User: What chemical problem does a binder face on SpiA, the sakacin P immunity protein of Lactobacillaceae?

Expert: The site is mostly helical and mixes exposed hydrophobic side chains with polar and charged ones. A binder has to cover the greasy parts without burying polar groups that have no partner.

User: Here is the target: MKWYSGGSERSEQAIITIKALLTDLQDASKGPALQTVLTTYQAELESKKASVPLILSRLNLAIANALQEDGLTLSAAQSEQVKAITALSNIRYGY

And here is the starting minibinder, 91 residues long: SLRRRYQRELRRIMRQQLNYISSLEAAEAAGEVDVEAARATFRRIERAYRRLIRRSRRDGFSDITDFAEFLLDNLINLFAAWEAEVAEASQ

Computed backbone of the complex, before any changes:
């Protein structure tokens, strides 16, 4: 058994929010670097081959970099989705 | 310029954080997790971010300060969550 637990609830919520944000960006034909990041990390979370905290941390940094590359101004709804993804790495919840 | 110096330092520390995450992934894949070494590296990167935050805030570079604070929060949350998962896996 791999010794990282997988954090299944956080992973599932991340995947849901990633899919919603990706659909919005694709419909608007905006954010190519961000779309690539979201697609890549959705696949990694679904594969369950690495620790969820490490995946989420890399995702947060990749999102920040992609927003700068795209020069993207997010809608209010999109901004809340990014904040929701970022917040999943916060462990103060439930301890 | 002073702004460019802080921007270079920010990029340097961010690269250290990315390398750190990669090293934790490699350690997990190899089954060679060393929590004390990981904590020591976390603290070194944390100190670098806190120095940059203090200096950039003092000099009025709020954009650099805010981004560095975001990256530091990400590092802190990463280490806390990773350490907890490592402890759970060892039970």
């Amino acid at each position: 058994m791999k010794w990282y637990s997988g954090g299944s609830e956080r992973s599932e919520q991340a995947i849901i929010t990633i899919k919603a944000l990706l659909t919005d960006l694709q419909d608007a034909s905006k954010g190519p670097a961000l779309q690539t990041v979201l697609t890549t990390y959705q696949a990694e979370l679904e594969s369950k081959k690495a620790s969820v905290p490490l995946i989420l941390s890399r995702l947060n940094l990749a999102i920040a970099n992609a927003l700068q590359e795209d020069g993207l101004t997010l809608s209010a709804a999109q901004s809340e989705q990014v904040k929701a993804i970022t917040a999943l790495s916060n462990i103060r919840y439930g301890y | 310029s002073l702004r460019r110096r802080y921007q270079r330092e920010l990029r340097r520390i961010m690269r250290q954080q990315l390398n750190y995450i990669s090293s934790l992934e490699a350690a997990e894949a190899a089954g060679e997790v060393d929590v004390e070494a990981a904590r020591a590296t976390f603290r070194r990167i944390e100190r670098a971010y806190r120095r940059l935050i203090r200096r950039s805030r003092r000099d009025g570079f709020s954009d650099i300060t805010d981004f560095a604070e975001f990256l530091l929060d990400n590092l802190i949350n990463l280490f806390a969550a990773w350490e907890a998962e490592v402890a759970e896996a060892s039970q």

How are substitutions judged?

Expert: Every structure and outcome here comes from computational prediction, not measurement. Each step is built on and compared with the incumbent, the best design so far. Substitutions are always in the binder, which initially meets the target through its first and third helices.

User: Is Gln17Tyr with Leu24Phe likely to strengthen binding?

Expert: No, the pair probably weakens it greatly. In the first helix, Gln17 rests against target Leu61 and Leu24 against target Leu54. The variant has no reliable placement on the target. Aromatic rings may be too bulky here, though either substitution could be responsible.

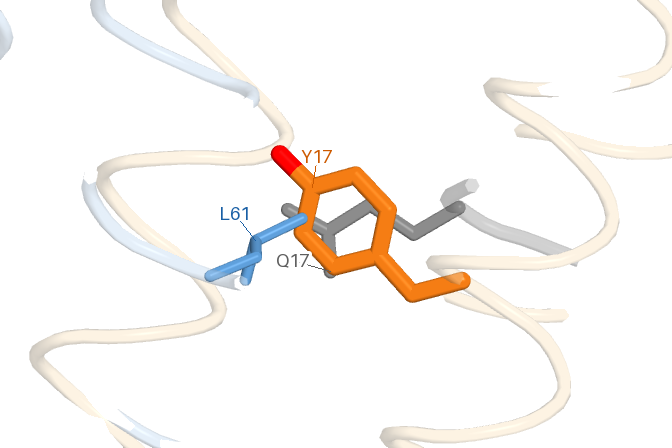
Gln17Tyr beside target Leu61, with the old side chain gray, the new one orange and target residues blue. In every panel, a dashed line is a polar contact in that particular model; the text counts only contacts that most of the models share.

User: Do Phe67Tyr and Glu88Gln make this binder stickier?

Expert: No, it is predicted to be about equally sticky. In the third helix, Tyr67 keeps the contact with target Ala64 and also reaches target Gln68. Glu88 only grazes target Ser5, and Gln88 has no lasting partner. The starting design remains the incumbent.

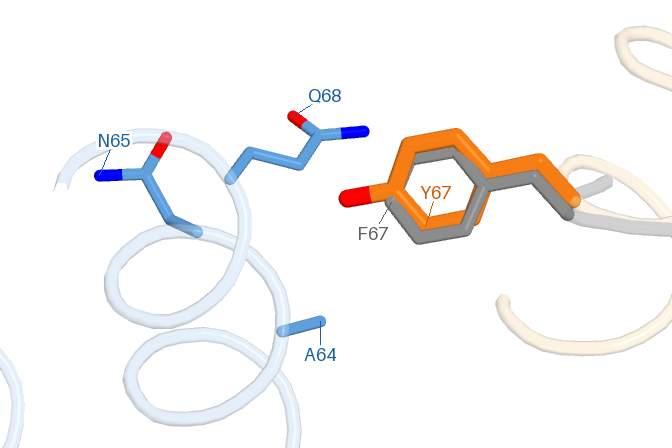
Phe67Tyr with target Ala64, Asn65 and Gln68.

User: Good or bad for binding: Leu24Tyr with Glu25Lys?

Expert: Bad, in the prediction, and no dependable bound arrangement emerges. Leu24 and Glu25 both touch target Leu54, and Glu25 forms a salt bridge with target Arg58, despite lying near target Glu44. Lysine would turn that attraction to arginine into repulsion, although the larger ring at 24 could also be at fault.

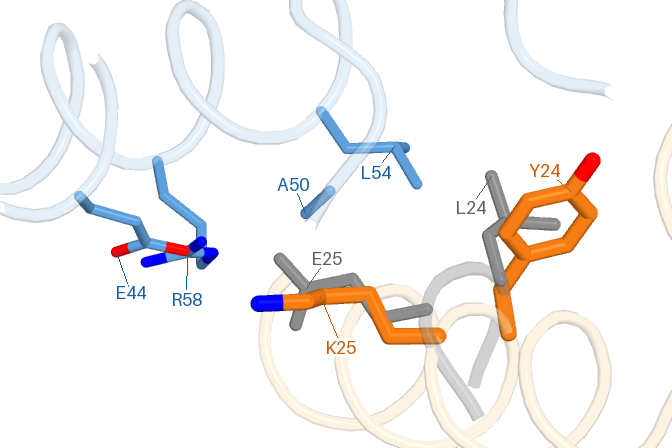
Leu24Tyr and Glu25Lys laid onto the earlier pose, with target Glu44, Leu54 and Arg58.

User: True or false: Asn74Trp, Ala80Val and Trp82Met together would boost affinity.

Expert: False; predicted affinity goes down, and the binder's position becomes uncertain. In the third helix, Asn74 hydrogen-bonds to target Ser57, including its backbone, and to target Asn60. Tryptophan is unlikely to reproduce that compact network. Ala80 has no regular partner, but Trp82 touches target Leu54, so the cause stays open.

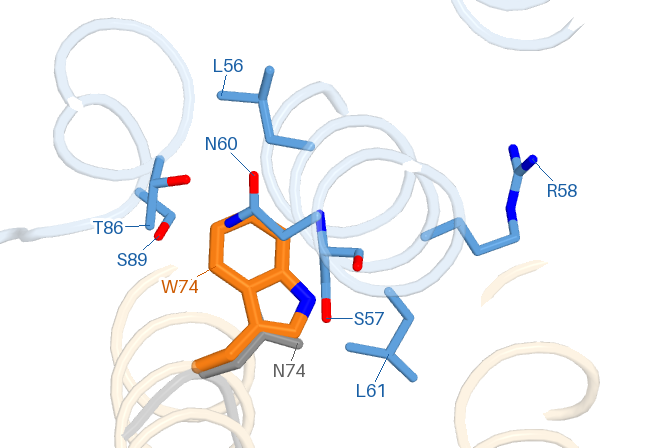
Asn74Trp laid onto the earlier pose, with target Ser57, Asn60 and Leu61.

User: Does the Val33Ser variant bind more tightly than the incumbent?

Expert: No, modelled binding is essentially unchanged. Neither side chain engages the target from this loop position. Elsewhere the binder gains contacts with target Trp3, Tyr4 and Gln68 while its Trp82 leaves target Leu54. The substitution is set aside.

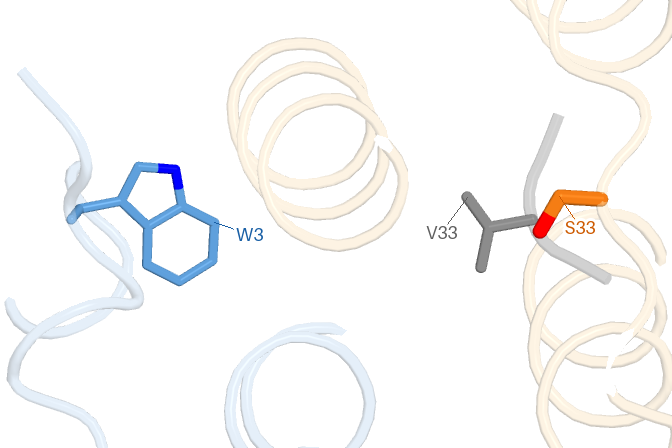
Val33Ser with target Trp3.

User: Is Glu25Lys with Asn74Gln something I'd regret ordering?

Expert: Probably; predicted binding gets much worse, with no trustworthy docked structure. The salt bridge to target Arg58 is no longer possible, and glutamine's extra methylene may misplace the amide that bonded to target Ser57 and Asn60. The two effects cannot be separated.

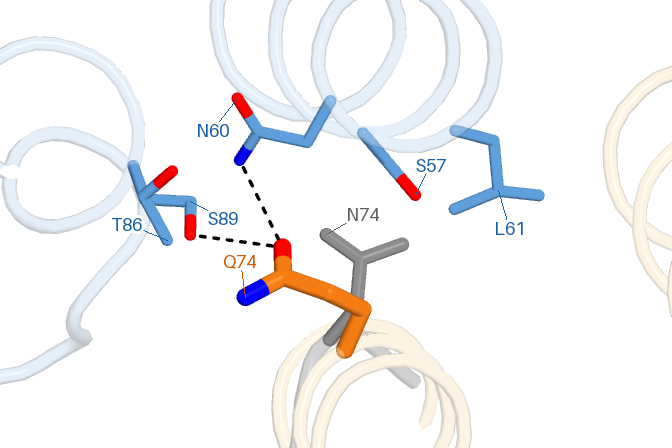
Asn74Gln with target Ser57, Asn60 and Leu61.

User: Are Gln7Arg, Val33Ser and Trp82Tyr together likely to strengthen binding?

Expert: Yes, likely, and this becomes the incumbent. Positions 7 and 33 stay clear of the target, and Tyr82 gives up tryptophan's contact with target Leu54. However, binder Phe70 now meets target Asn60 and Ala64, Phe67 reaches target Gln68, and Glu25 is no longer close to the like-charged target Glu44. That suggests a small reseating. Val33Ser alone is neutral, but no single substitution can be credited.

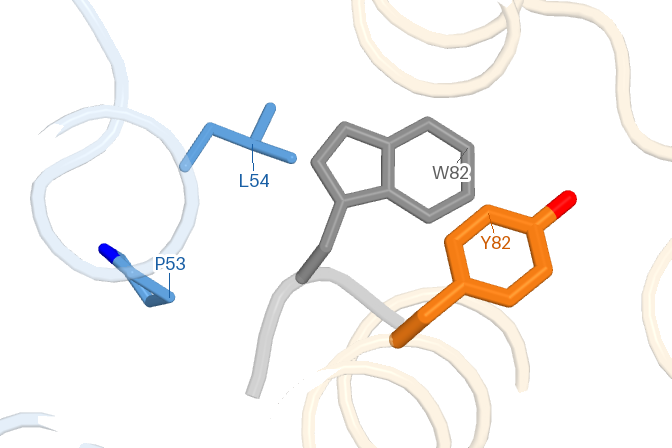
Trp82Tyr with target Pro53 and Leu54.

User: Does Gly31Asp make the binder stickier?

Expert: No, it is predicted to be less sticky, so it is dropped. Neither residue holds onto the target from this loop, and binder Met14 loses touch with target Leu61. Replacing flexible glycine may disturb the loop, but the contacts offer no clear explanation.

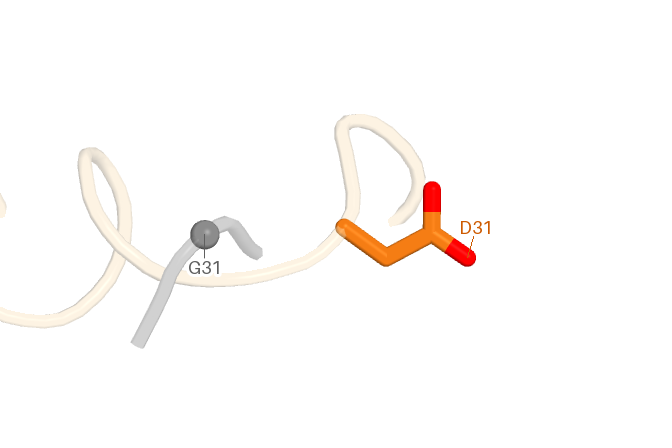
Gly31Asp, with the old binder laid onto the new pose and no target residue close enough to draw.

User: Good or bad for binding: Met14Phe?

Expert: Good, by prediction, and it is carried forward. In the first helix, Met14 touches target Leu61 and Asn65. Phe14 touches only Leu61, and binder Asn74 also comes against that leucine. A rigid, nonpolar ring plausibly covers it better than a flexible methionine does.

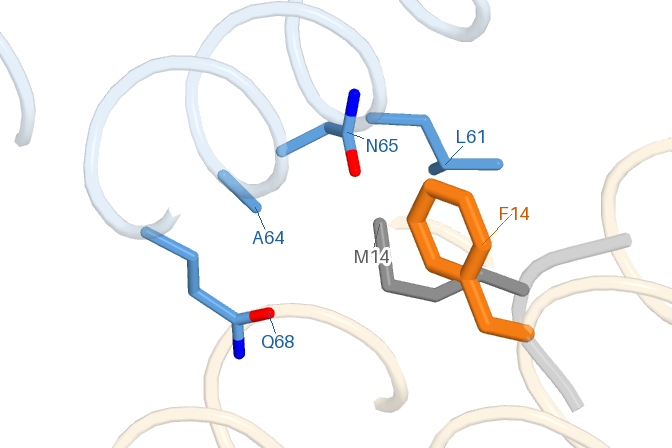
Met14Phe with target Leu61, Ala64, Asn65 and Gln68.

User: True or false: Phe14Tyr with Glu25Ala would boost affinity.

Expert: False; computed affinity falls sharply. Tyr14 stays against target Leu61 and adds a hydrogen bond to its backbone. Ala25, though, loses the salt bridge to target Arg58 and hardly reaches target Leu54, while binder Asn74 fits less closely against target Asn60. The lost bridge is a plausible cause, but burying the new hydroxyl might also be costly.

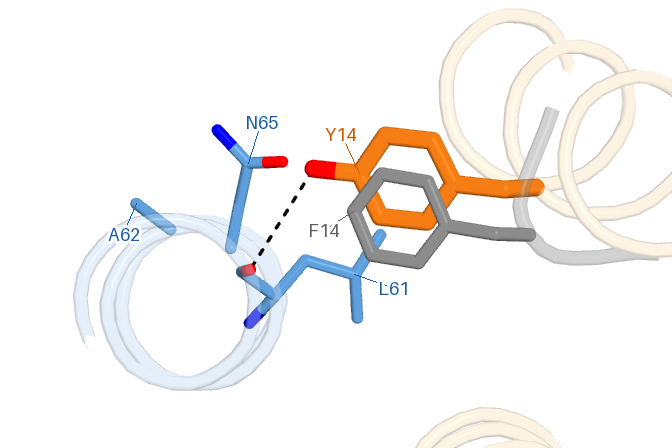
Phe14Tyr with target Leu61, Ala62 and Asn65.

User: Does the variant with Ile21Met and Ala81Gln bind more tightly than the incumbent?

Expert: No; predicted binding is far weaker, and the complex cannot be placed with confidence. Ile21, in the first helix, nestles against target Ser57, Arg58 and Leu61, while Ala81, in the third, touches target Pro53. Isoleucine's branched shape may matter at so central a spot, but glutamine could contribute to the loss.

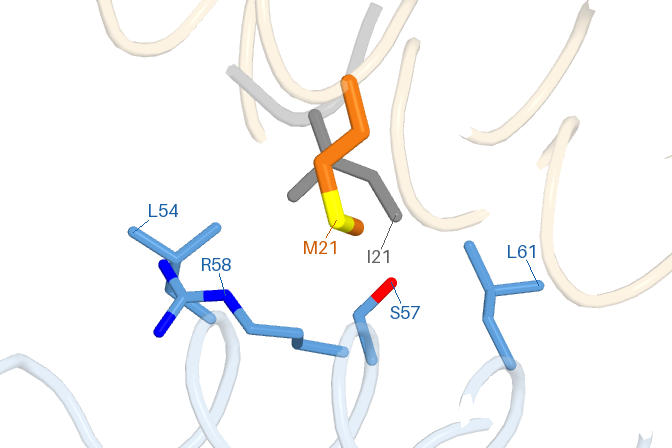
Ile21Met with target Leu54, Ser57, Arg58 and Leu61.

User: Would I regret ordering Ser22Ala with Phe67Met?

Expert: No, the pair is predicted to improve binding and gives a new incumbent. Met67 lies against target Ala64, whereas Phe67 in the preceding incumbent touches target Gln68. Binder Ala81 also gains target Trp3. Position 22 makes no steady contact either way, though alanine may stabilize the first helix. Either substitution could supply the gain.

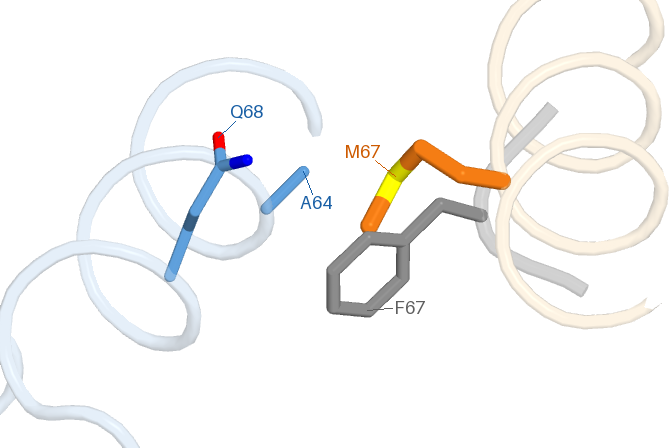
Phe67Met with target Ala64 and Gln68.

User: Is Phe14Val with Glu25Ala likely to strengthen binding?

Expert: No, it probably weakens it. Val14 scarcely reaches target Leu61, and Ala25 again forfeits the bridge to target Arg58 and most of the contact with target Leu54. Both side chains look too short, and new contacts from binder Leu24 and Ala81 to target Trp3 and Tyr4 evidently don't compensate.

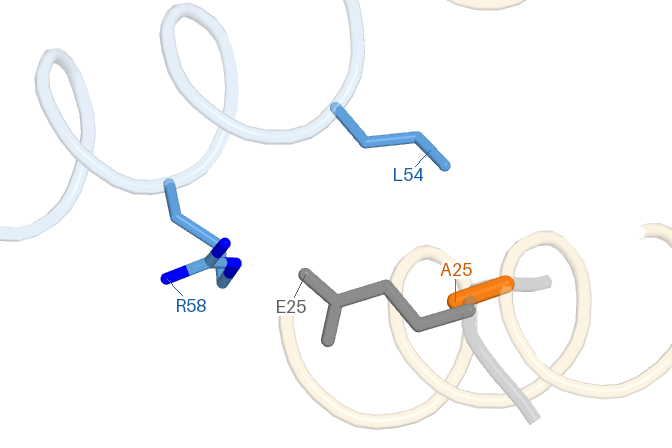
Glu25Ala with target Leu54 and Arg58.

User: Does Ala81Ser make the binder stickier?

Expert: No, it is expected to be about equally sticky. Ser81 keeps target Trp3 but lets go of target Pro53, while binder Ala80 picks up target Ile91. The hydroxyl finds no hydrogen-bond partner on the target, and the incumbent keeps alanine.

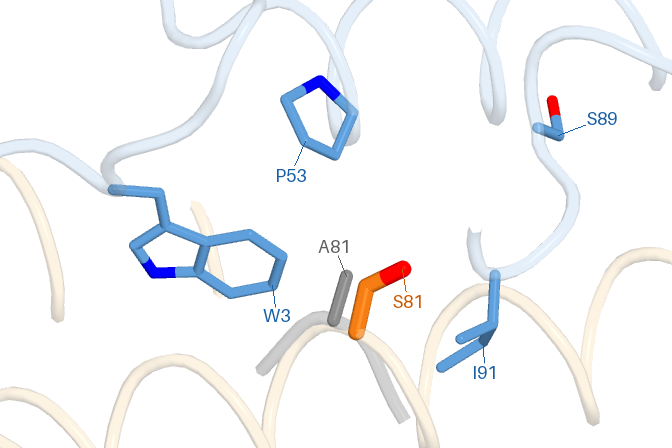
Ala81Ser with target Trp3, Pro53 and Ile91.

User: Good or bad for binding: Gly31Asp with Ala81Glu?

Expert: Good, as modelled, and both join the incumbent. Glu81 keeps target Trp3 and Pro53 and adds a salt bridge to target Arg10. Asp31 now leans against target Lys2, and binder Glu28 gains hydrogen bonds to target Lys2 and Trp3. Since Gly31Asp alone is predicted to hurt an earlier design, the new bridge is an appealing explanation, but Ala81Glu is not tested alone and the two may cooperate.

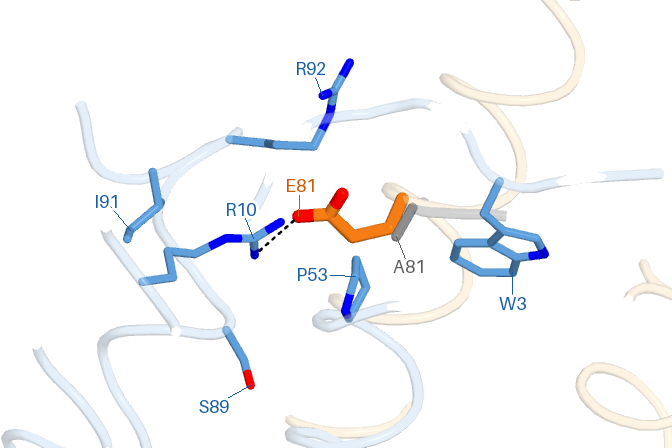
Ala81Glu with target Trp3, Arg10 and Pro53.

User: True or false: Glu28Lys with Glu32Met would boost affinity.

Expert: False; predicted affinity drops steeply. Glu28, in the first helix, hydrogen-bonds to target Lys2, Trp3 and Ser51, whereas Lys28 merely touches Ser51. In the loop, Met32 loses the backbone-to-backbone hydrogen bond to target Met1, and binder Asp31 parts from target Lys2. The hold on the target's N-terminus seems to unravel, perhaps because lysine cannot accept hydrogen bonds as a carboxylate does.

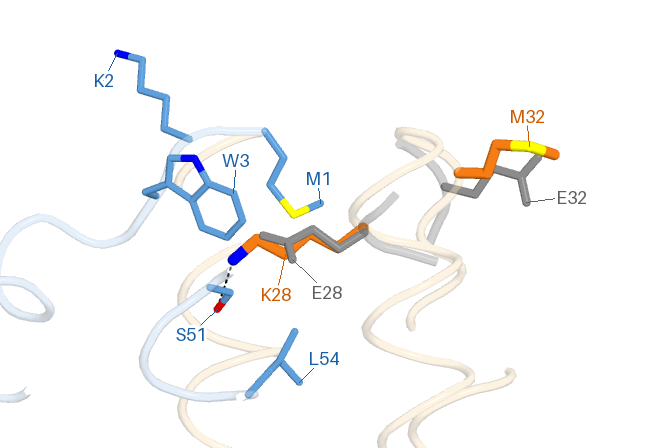
Glu28Lys and Glu32Met with target Met1, Lys2, Trp3 and Ser51.

User: Does the Glu32Tyr variant bind more tightly than the incumbent?

Expert: No, computed binding is essentially unchanged, so Glu32 stays. Tyr32 preserves the bond to target Met1, which uses only backbone atoms, although binder Glu28 loses its backbone hydrogen bond to target Lys2. Glutamate thus seems dispensable at 32, which points toward Glu28Lys in the previous step without clearing methionine.

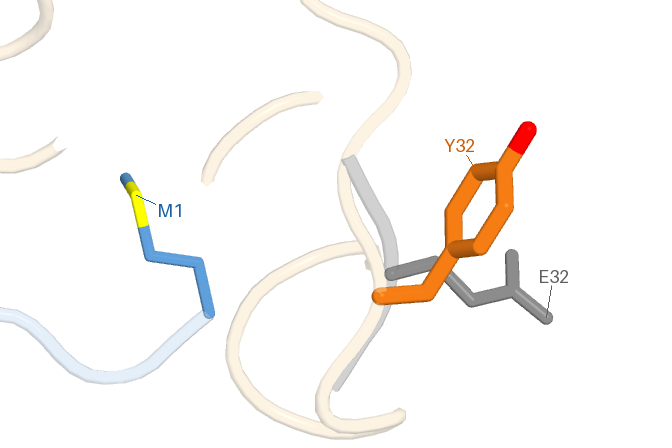
Glu32Tyr with target Met1.

User: Which design is best overall?

Expert: The incumbent carrying Gln7Arg, Met14Phe, Ser22Ala, Gly31Asp, Val33Ser, Phe67Met, Ala81Glu and Trp82Tyr. It is predicted to bind far better than the start, with a confidently modelled interface.

Its sequence is: SLRRRYRRELRRIFRQQLNYIASLEAAEAADESDVEAARATFRRIERAYRRLIRRSRRDGFSDITDMAEFLLDNLINLFAEYEAEVAEASQ

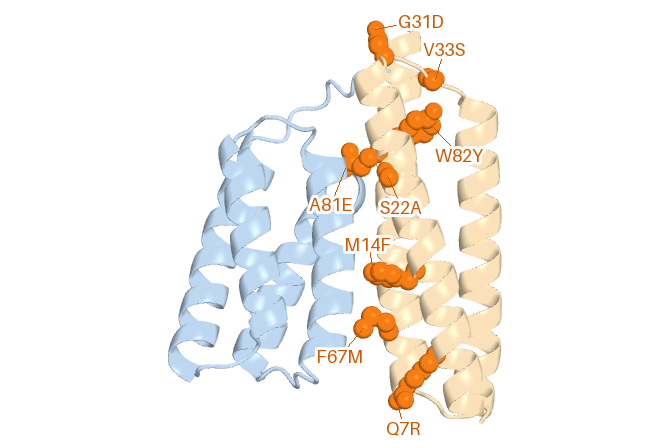
The final complex, with the target pale blue, the binder pale orange and side chains that differ from the start as orange spheres.

User: What does this target want from a binder?

Expert: The predictions favor a hydrophobic center bordered by well-placed polar groups. Binder Phe14, Gln17, Leu18, Ile21 and Leu71 surround target Leu61, with phenylalanine's advantage over methionine at 14 shown by a single substitution. Binder Leu24 and Leu78 cover target Leu54 and Trp3, and Met67 and Phe70 cover target Ala64.

They also favor acidic binder residues at 25, facing target Arg58, at 81, facing target Arg10, and at 28, beside the target's N-terminus, which binder Asp31, Tyr82 and Glu85 also contact. The compact amide of binder Asn74 suits target Ser57 and Asn60.

The predictions argue against lysine at binder positions 25 or 28, alanine at 25, valine or tyrosine at 14, aromatic rings at 17 or 24, methionine at 21 and larger residues at 74. Each of those cautions comes from combined substitutions, so none is established for one position alone.